User: The target is the YacL family protein from Pasteurella skyensis.

Target sequence: MEYQFTRTALGMIAKCSMEHEAFAYWINNELEGTSDLTLILNKVAECKKVYPSPFEWSLKGKEYSLYIENDEVTVKANNLAATNIEKEQLEEGFDFYTQESFAICGIDDFEQFLLAYQSF

Starting nanobody, numbered sequentially: QVQLQESGGGLVQAGGSLRLSCAASGRTSRVHLMGWFRQAPGKEREFVATVNSLIDITVYADFVKGRFTLSRDNAKNMVYLQMNSLKPEDTAVYYCGASRGTRPTTKEEEYDYWGQGTQVTVSS

Co-folded model of the target and the binder:
């Protein structure tokens, strides 16, 4: 997972690699203050402490929701609907839509992303 | 280590229907993509349909033209292929494939696990 942070006049902006763009959209638009970040980091620590025992936690946002399930973290757009497409449509660039609508990474990569965001 | 087991194949007359099932077992928690390929005698294995469990995106081969419906039961780690309006050219061995990749794909080399296949024979 690759990411970069930039300070602007309007605040901090995260950018993530193409496969993980939804994490950037989530953190830029859904994370409200340091209390949310602290809550999420505490849940990540709790998840890692009990692994490999099952762990499940989620945080619903306005447009994106975060899911921690065992050793994986997922971000999904709240308006993402079940979609049937043909092979030709996939080859013509449906990937851009899915890259903006969801992403997944390991719990350790997610923790590093949050810690980097926190310390920037 | 993921094992895939197909079932539901058989002999059916043209215009008929079959429902194929694929059960995934083993370390299935990171299996996000499950789908079907088929291989007729003397032909290359070809993509039929696949579904991504993260975002419920289902991809169909162009030849399906609404005749087949793929569904997934994440709680049971099952996928089902409902095949309607079957034609003799649908005769093939149908293989269930699974991938730990996070995006839909129609390329067989991007699937990590395969079942043994189930024969579908459509008579005229």
């Amino acid at each position: 997972m690759e990411y970069q942070f930039t300070r602007t006049a309007l605040g901090m902006i995260a950018k993530c690699s193409m496969e993980h763009e939804a994490f950037a959209y989530w953190i830029n638009n859904e994370l409200e203050g340091t209390s949310d970040l602290t809550l999420i980091l505490n849940k990540v620590a709790e998840c890692k402490k009990v692994y490999p025992s099952p762990f499940e936690w989620s945080l619903k946002g306005k447009e994106y929701s975060l899911y921690i399930e065992n050793d994986e973290v997922t971000v999904k757009a709240n308006n993402l609907a079940a979609t049937n497409i043909e092979k030709e449509q996939l080859e013509e660039g449906f990937d851009f839509y899915t890259q903006e609508s969801f992403a997944i990474c390991g719990i350790d990569d997610f923790e590093q992303f949050l810690l980097a965001y926190q310390s920037f | 280590q993921v094992q895939l087991q197909e079932s539901g194949g058989g002999l059916v007359q043209a215009g008929g229907s079959l429902r194929l099932s694929c059960a995934a077992s083993g370390r299935t928690s990171r299996v996000h993509l499950m789908g079907w390929f088929r291989q007729a005698p003397g032909k290359e294995r070809e993509f039929v349909a696949t579904v991504n469990s993260l975002i419920d995106i289902t991809v169909y081969a162009d030849f399906v033209k609404g005749r087949f419906t793929l569904s997934r039961d994440n709680a049971k780690n099952m996928v089902y292929l409902q095949m309607n309006s079957l034609k003799p050219e649908d005769t093939a061995v149908y293989y269930c494939g699974a991938s730990r990749g996070t995006r839909p794909t129609t390329k067989e080399e991007e699937y990590d696990y395969w079942g043994q296949g189930t024969q579908v024979t459509v008579s005229s």

All structures and binding effects here are computed predictions, not experimental measurements.

How does predicted affinity change with I55R and T105N together?

Advisor: Predicted affinity falls sharply, so the starting design remains the baseline. In CDR2, I55 packs against target L80, T98 and F102, while T105 in CDR3 only grazes target L90. The variant cannot be placed reliably on the target. A charge in that largely nonpolar patch is a plausible cause, but the two mutations are not separated.

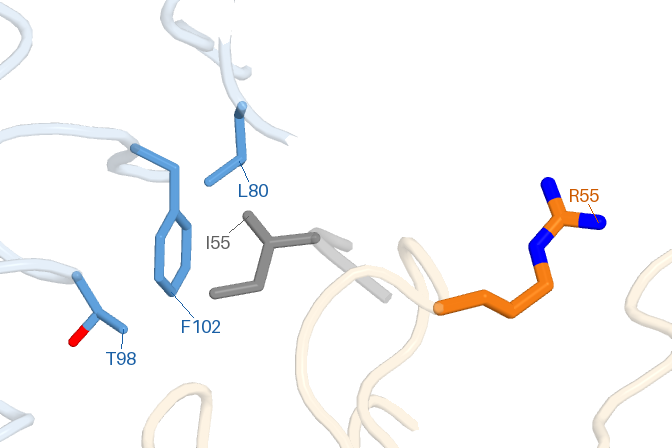
I55R overlaid on the baseline pose near target L80, T98 and F102, with the old side chain gray, the new one orange and target residues blue. Dashes in these pictures mark polar contacts in a single prediction; a bond that most other predictions lack is treated as absent in the text.

User: Does N52F favour binding or disfavour it?

Advisor: It favours predicted binding, and this variant becomes the baseline. N52 in CDR2 has no stable contact, whereas F52 packs against target F102. Pairing two aromatic rings probably buries more nonpolar surface, outweighing the loss of binder P104's packing on target L90.

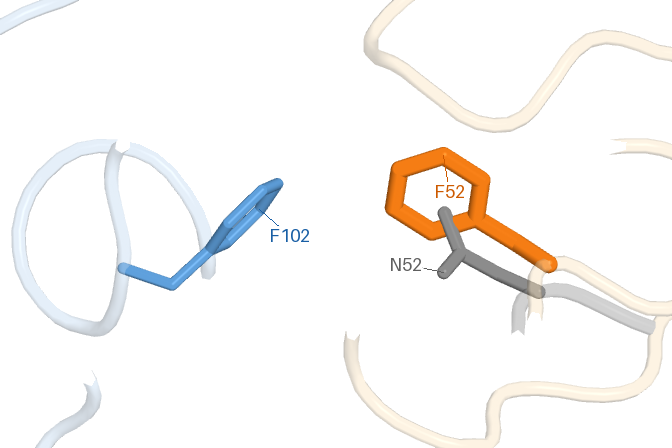
N52F beside target F102.

User: Does P104Y hurt or help binding?

Advisor: It hurts badly in the prediction. Binder P104 in CDR3 now only brushes target L90, and with tyrosine no dependable pose emerges. So slight a contact does not explain the loss; perhaps proline shapes the loop, or tyrosine is too bulky.

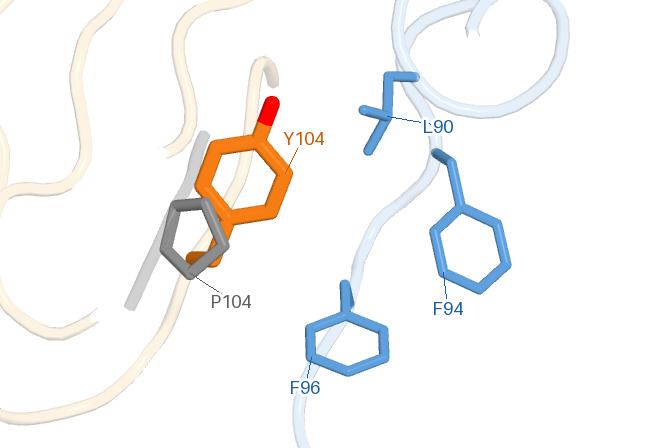
P104Y with target L90, F94 and F96.

User: If the binder carried F52I and V59L, would binding get stronger?

Advisor: No, it is predicted to weaken greatly. In the baseline's CDR2, F52 meets target F102 and V59 rests on target I85 and L90. The variant has no convincing pose. Both replacements are hydrophobic, which suggests that shape matters too, though either could be responsible.

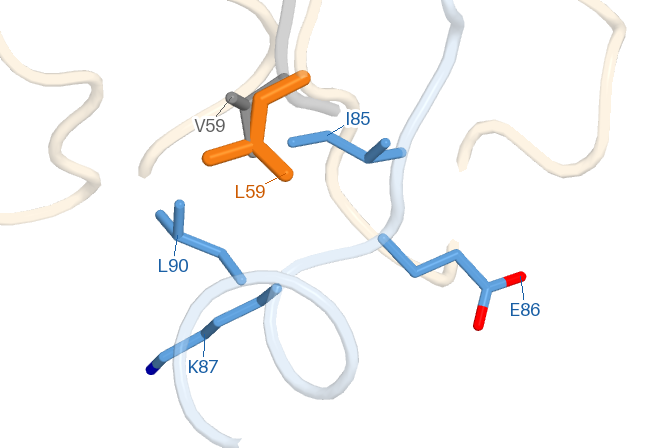
V59L with target I85, E86, K87 and L90.

User: What does D56S do to predicted affinity?

Advisor: Predicted affinity holds steady, and the baseline keeps D56. Either residue at this CDR2 position packs on target A82 and forms a backbone-to-backbone hydrogen bond with target T83. That bond needs no particular side chain, which may be why the charge is dispensable.

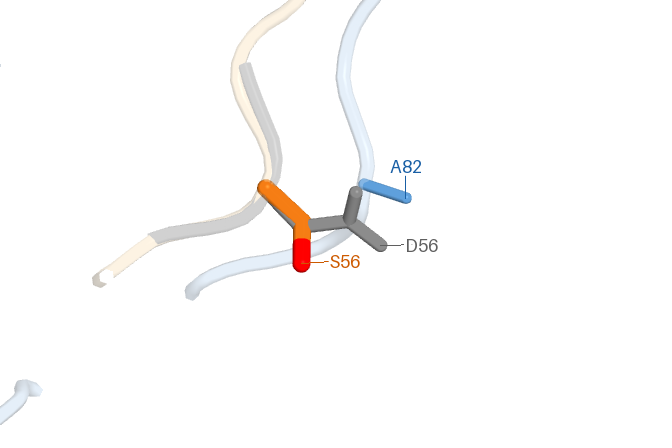
D56S beside target A82.

User: Is T102R favourable or unfavourable for binding?

Advisor: Favourable, by prediction, and it joins N52F in the baseline. T102 in CDR3 packs on target I104. Arginine keeps that contact, reaches target C105, and both packs against and forms a salt bridge with target E72. Its length and charge seem well suited to a nonpolar surface beside an acid. Elsewhere, binder P104 regains target L90, while binder R30 stops packing on target E72.

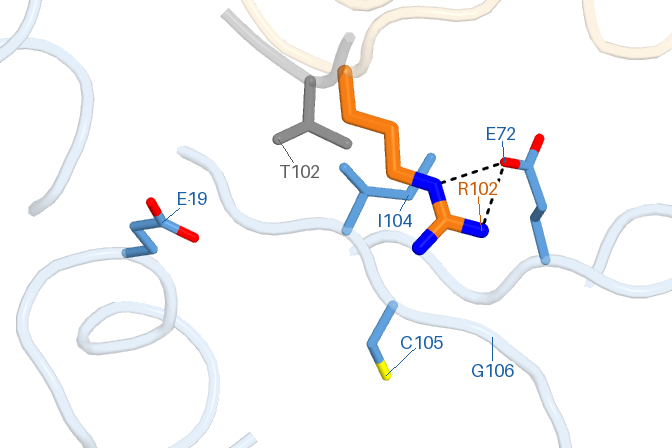
T102R with target E19, E72, I104, C105 and G106.

User: Would V59K help the binder or hurt it?

Advisor: It is expected to hurt severely. V59 sits against target I85, K87 and L90, and the lysine variant finds no reliable pose. A long, positive side chain probably fits poorly against two hydrophobic residues and another lysine.

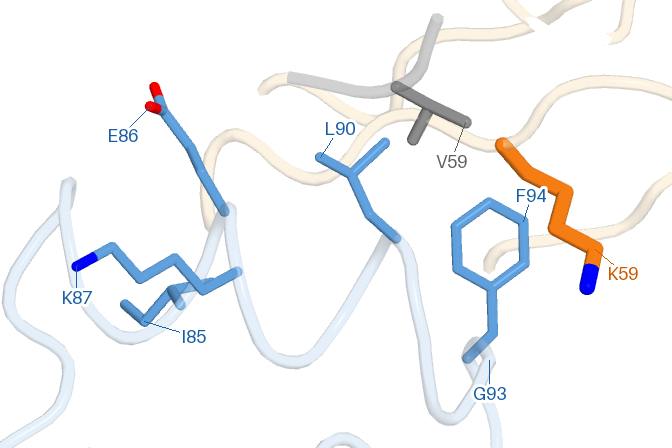
V59K with target I85, E86, K87, L90, G93 and F94.

User: Would binding strengthen with R102G?

Advisor: No, modelled binding weakens. Glycine only skims target F102 and I104, giving up arginine's salt bridge with target E72 and its packing on E72, I104 and C105. Binder R30 packs on target E72 again, apparently without making up the difference.

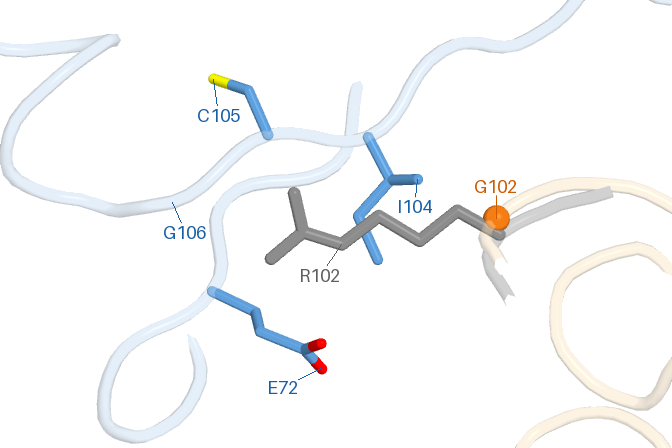
R102G with target E72, I104, C105 and G106.

User: Describe the change in predicted affinity from L54Y with P104T.

Advisor: Predicted affinity drops steeply. L54 in CDR2 packs on target F102 and hydrogen-bonds through its backbone to target K76, while binder P104 packs on target L90. With both replaced, the pose is uncertain. Crowding at 54 or a loosened CDR3 could each account for it.

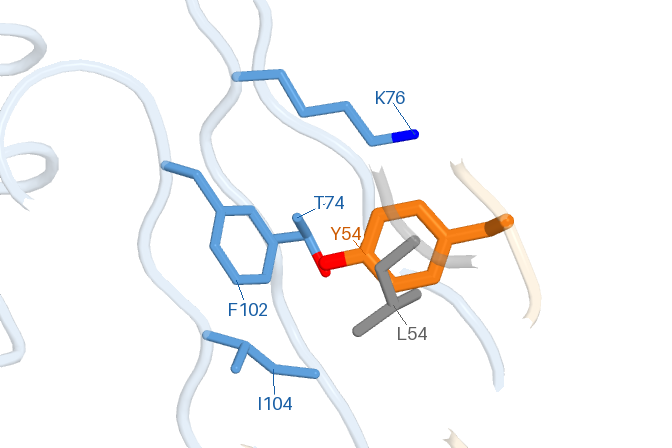
L54Y overlaid on the baseline pose, with target T74, K76, F102 and I104.

User: Does L54F alone favour binding?

Advisor: It strongly disfavours it in the prediction. The backbone hydrogen bond to target K76 survives, but the side chain packs on target I104 instead of F102. That swap hardly explains so large a loss, although it suggests a ring cannot settle where leucine does.

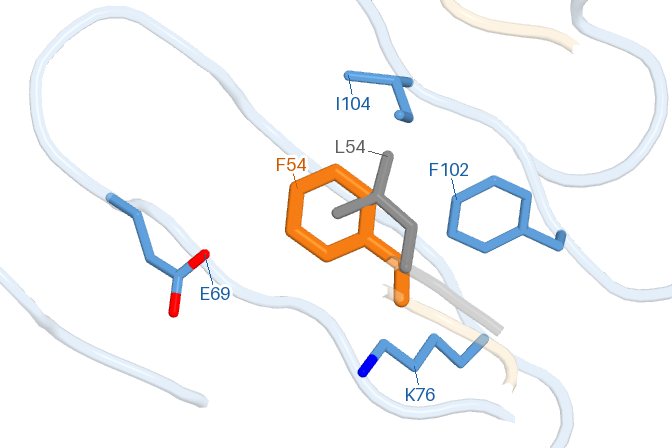
L54F with target E69, K76, F102 and I104.

User: Say whether R27Q hurts or helps.

Advisor: Neither, according to the prediction, so the baseline stands. This CDR1 position makes no lasting target contact as arginine or glutamine. Binder V59 loses its packing on target K87, at no apparent cost.

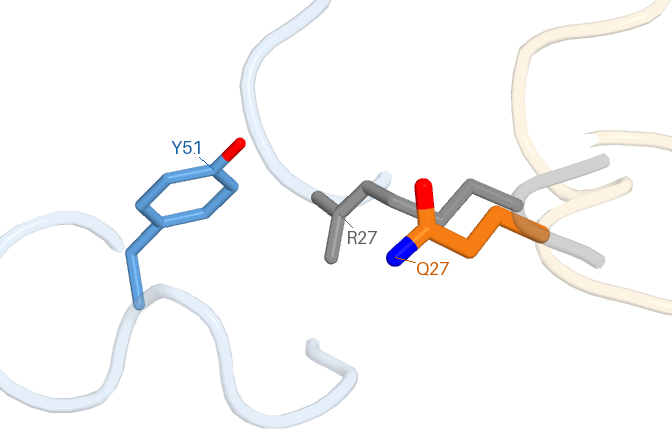
R27Q shown with target Y51.

User: With R102K, would the binder hold on more tightly?

Advisor: No, its predicted hold loosens. Lysine still packs on target I104, but loses target C105 and all contact with target E72, including the salt bridge. Positive charge alone seems insufficient; arginine's longer reach and broad guanidinium group may be what let it engage the acid.

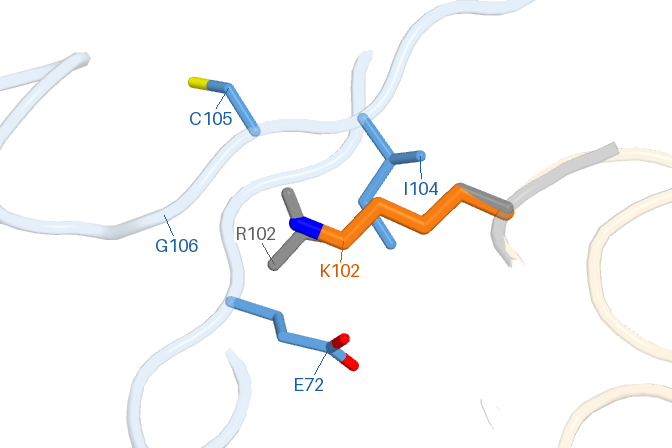
R102K with target E72, I104, C105 and G106.

User: How does predicted affinity respond to R27K plus L54V?

Advisor: Predicted affinity rises, and both mutations enter the baseline. K27, like R27, has no steady contact. V54 keeps the backbone bond to target K76 and packs on both target F102 and I104, where leucine has only F102. Binder R30 also regains packing on target E72, and binder R103 gains a hydrogen bond to target T98. A better fit for compact valine is plausible, but neither mutation appears alone, so the credit belongs to the pair.

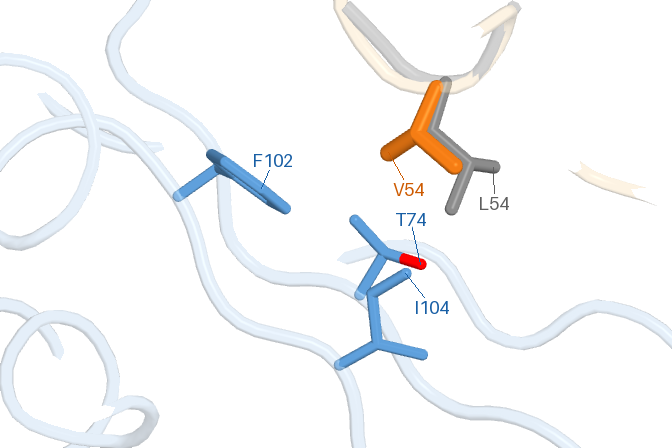
L54V with target T74, F102 and I104.

User: Does T58Y work for binding or against it?

Advisor: Neither, it seems: predicted binding is about the same, and T58 stays. Both residues at this CDR2 position hydrogen-bond backbone to backbone with target T83 and I85. Tyrosine adds packing on target N84 without evident benefit, suggesting that the main chain does the work here.

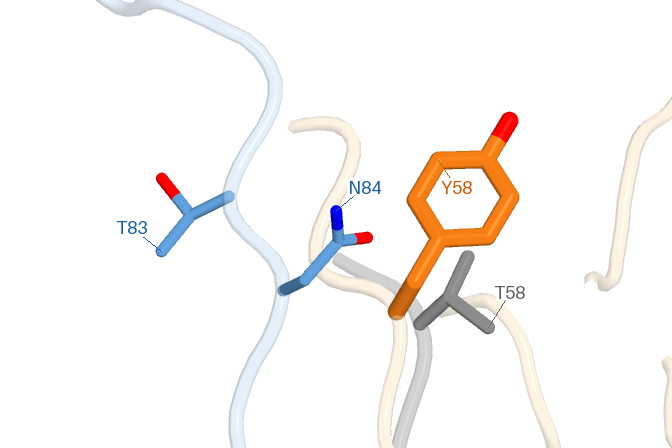
T58Y with target T83 and N84.

User: Do F52S and R103F together help or hurt?

Advisor: They hurt predicted binding greatly. In the baseline, F52 packs on target F102, while R103 in CDR3 hydrogen-bonds to target T98 and packs on Q99 and F102. The variant yields no trustworthy pose. Serine lacks the ring and phenylalanine cannot make that side-chain bond, but their separate costs are unknown.

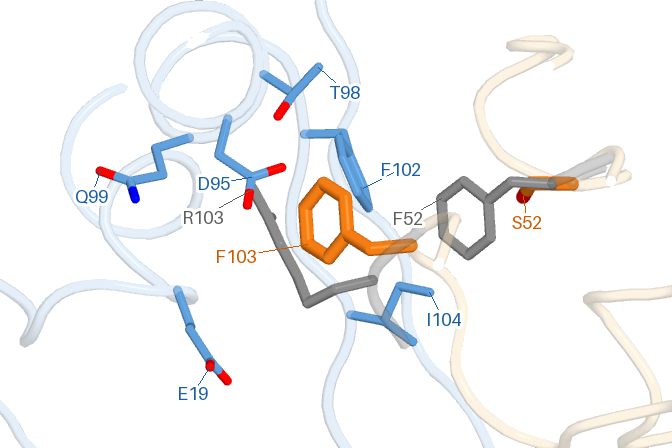
R103F and F52S overlaid on the baseline pose, with target E19, D95, T98, Q99, F102 and I104.

User: If the binder carried R102V, would it bind more strongly?

Advisor: No, it is predicted to bind more weakly. Valine retains target I104 but loses the C105 packing and the E72 salt bridge, even as binder R30 gains a hydrogen bond to the backbone of target D71. As with threonine and lysine, touching I104 alone appears to fall short of what arginine offers.

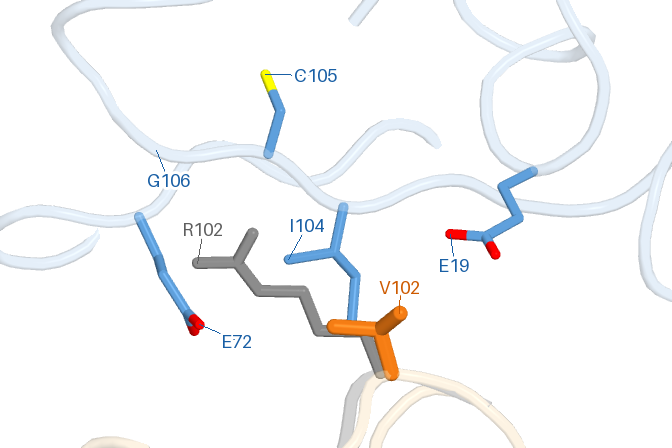
R102V with target E19, E72, I104, C105 and G106.

User: What happens to predicted affinity with V59Y?

Advisor: Predicted affinity falls a long way. Of valine's target partners, I85, K87 and L90, tyrosine keeps only L90. Framework F47 also loses target K87, and binder D56 loses both its packing on target A82 and its backbone bond with T83. The ring probably pushes CDR2 away, consistent with the losses in the other variants that enlarge position 59.

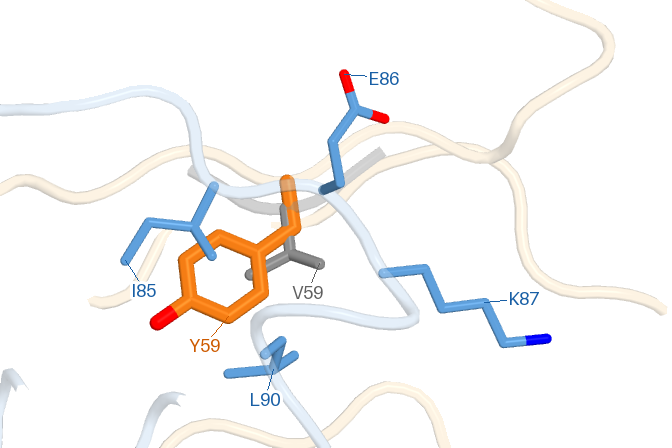
V59Y with target I85, E86, K87 and L90.

User: Does V54E favour or disfavour binding?

Advisor: It disfavours predicted binding, so V54 stays. Glutamate keeps the backbone bond to target K76 and the packing on F102 and I104, but brings a negative charge close to target E69. Repulsion, and the cost of a charge against nonpolar residues, probably outweigh the new packing of binder R30 on target D71 and binder H32 on target I104.

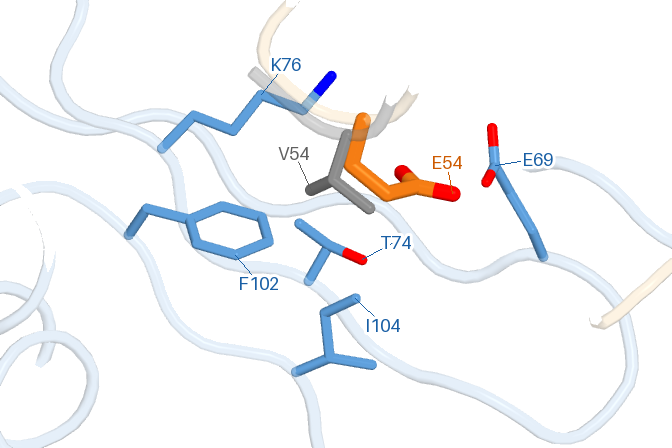
V54E with target E69, T74, K76, F102 and I104.

User: Which design is best overall, and what does this target want from a binder?

Advisor: The best carries R27K, N52F, L54V and T102R. It is predicted to bind far better than the starting design, with a confidently modelled interface.

Its sequence: QVQLQESGGGLVQAGGSLRLSCAASGKTSRVHLMGWFRQAPGKEREFVATVFSVIDITVYADFVKGRFTLSRDNAKNMVYLQMNSLKPEDTAVYYCGASRGRRPTTKEEEYDYWGQGTQVTVSS

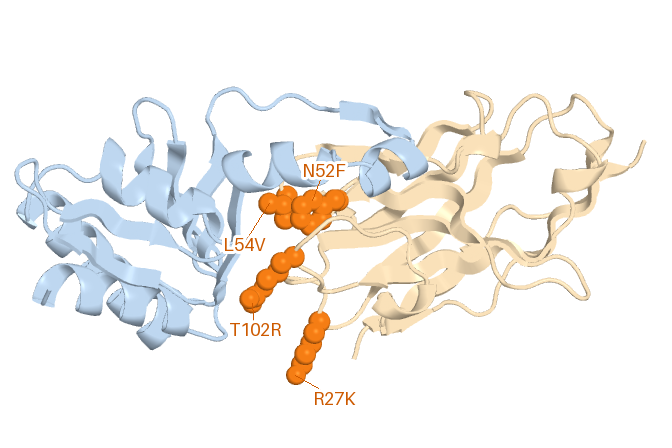
The final complex, with the target pale blue, the binder pale orange and side chains that differ from the start as orange spheres.

The predictions favour an interface built on CDR2. Binder residues 56, 58 and 60 pair their backbone with target T83, I85 and K87, and the side chain seems flexible in choice at 56 and 58, as it does at 27, outside the interface. Nonpolar packing surrounds this pairing: aromatic F52 on target F102, compact V54 on F102 and I104, I55 on L80, T98 and F102, I57 on I85 and F94, and small V59 on I85, K87 and L90.

In CDR3, the predictions prefer arginine at 102, bridging to target E72, over threonine, glycine, lysine or valine. Binder R30 and H32 engage the same acidic patch, D71 and E72, though neither is varied. Binder P104 looks worth keeping, as do I55 and R103, although those two change only alongside other mutations.

The predictions argue against rings or negative charge at 54, bulk or positive charge at 59, and tyrosine at 104.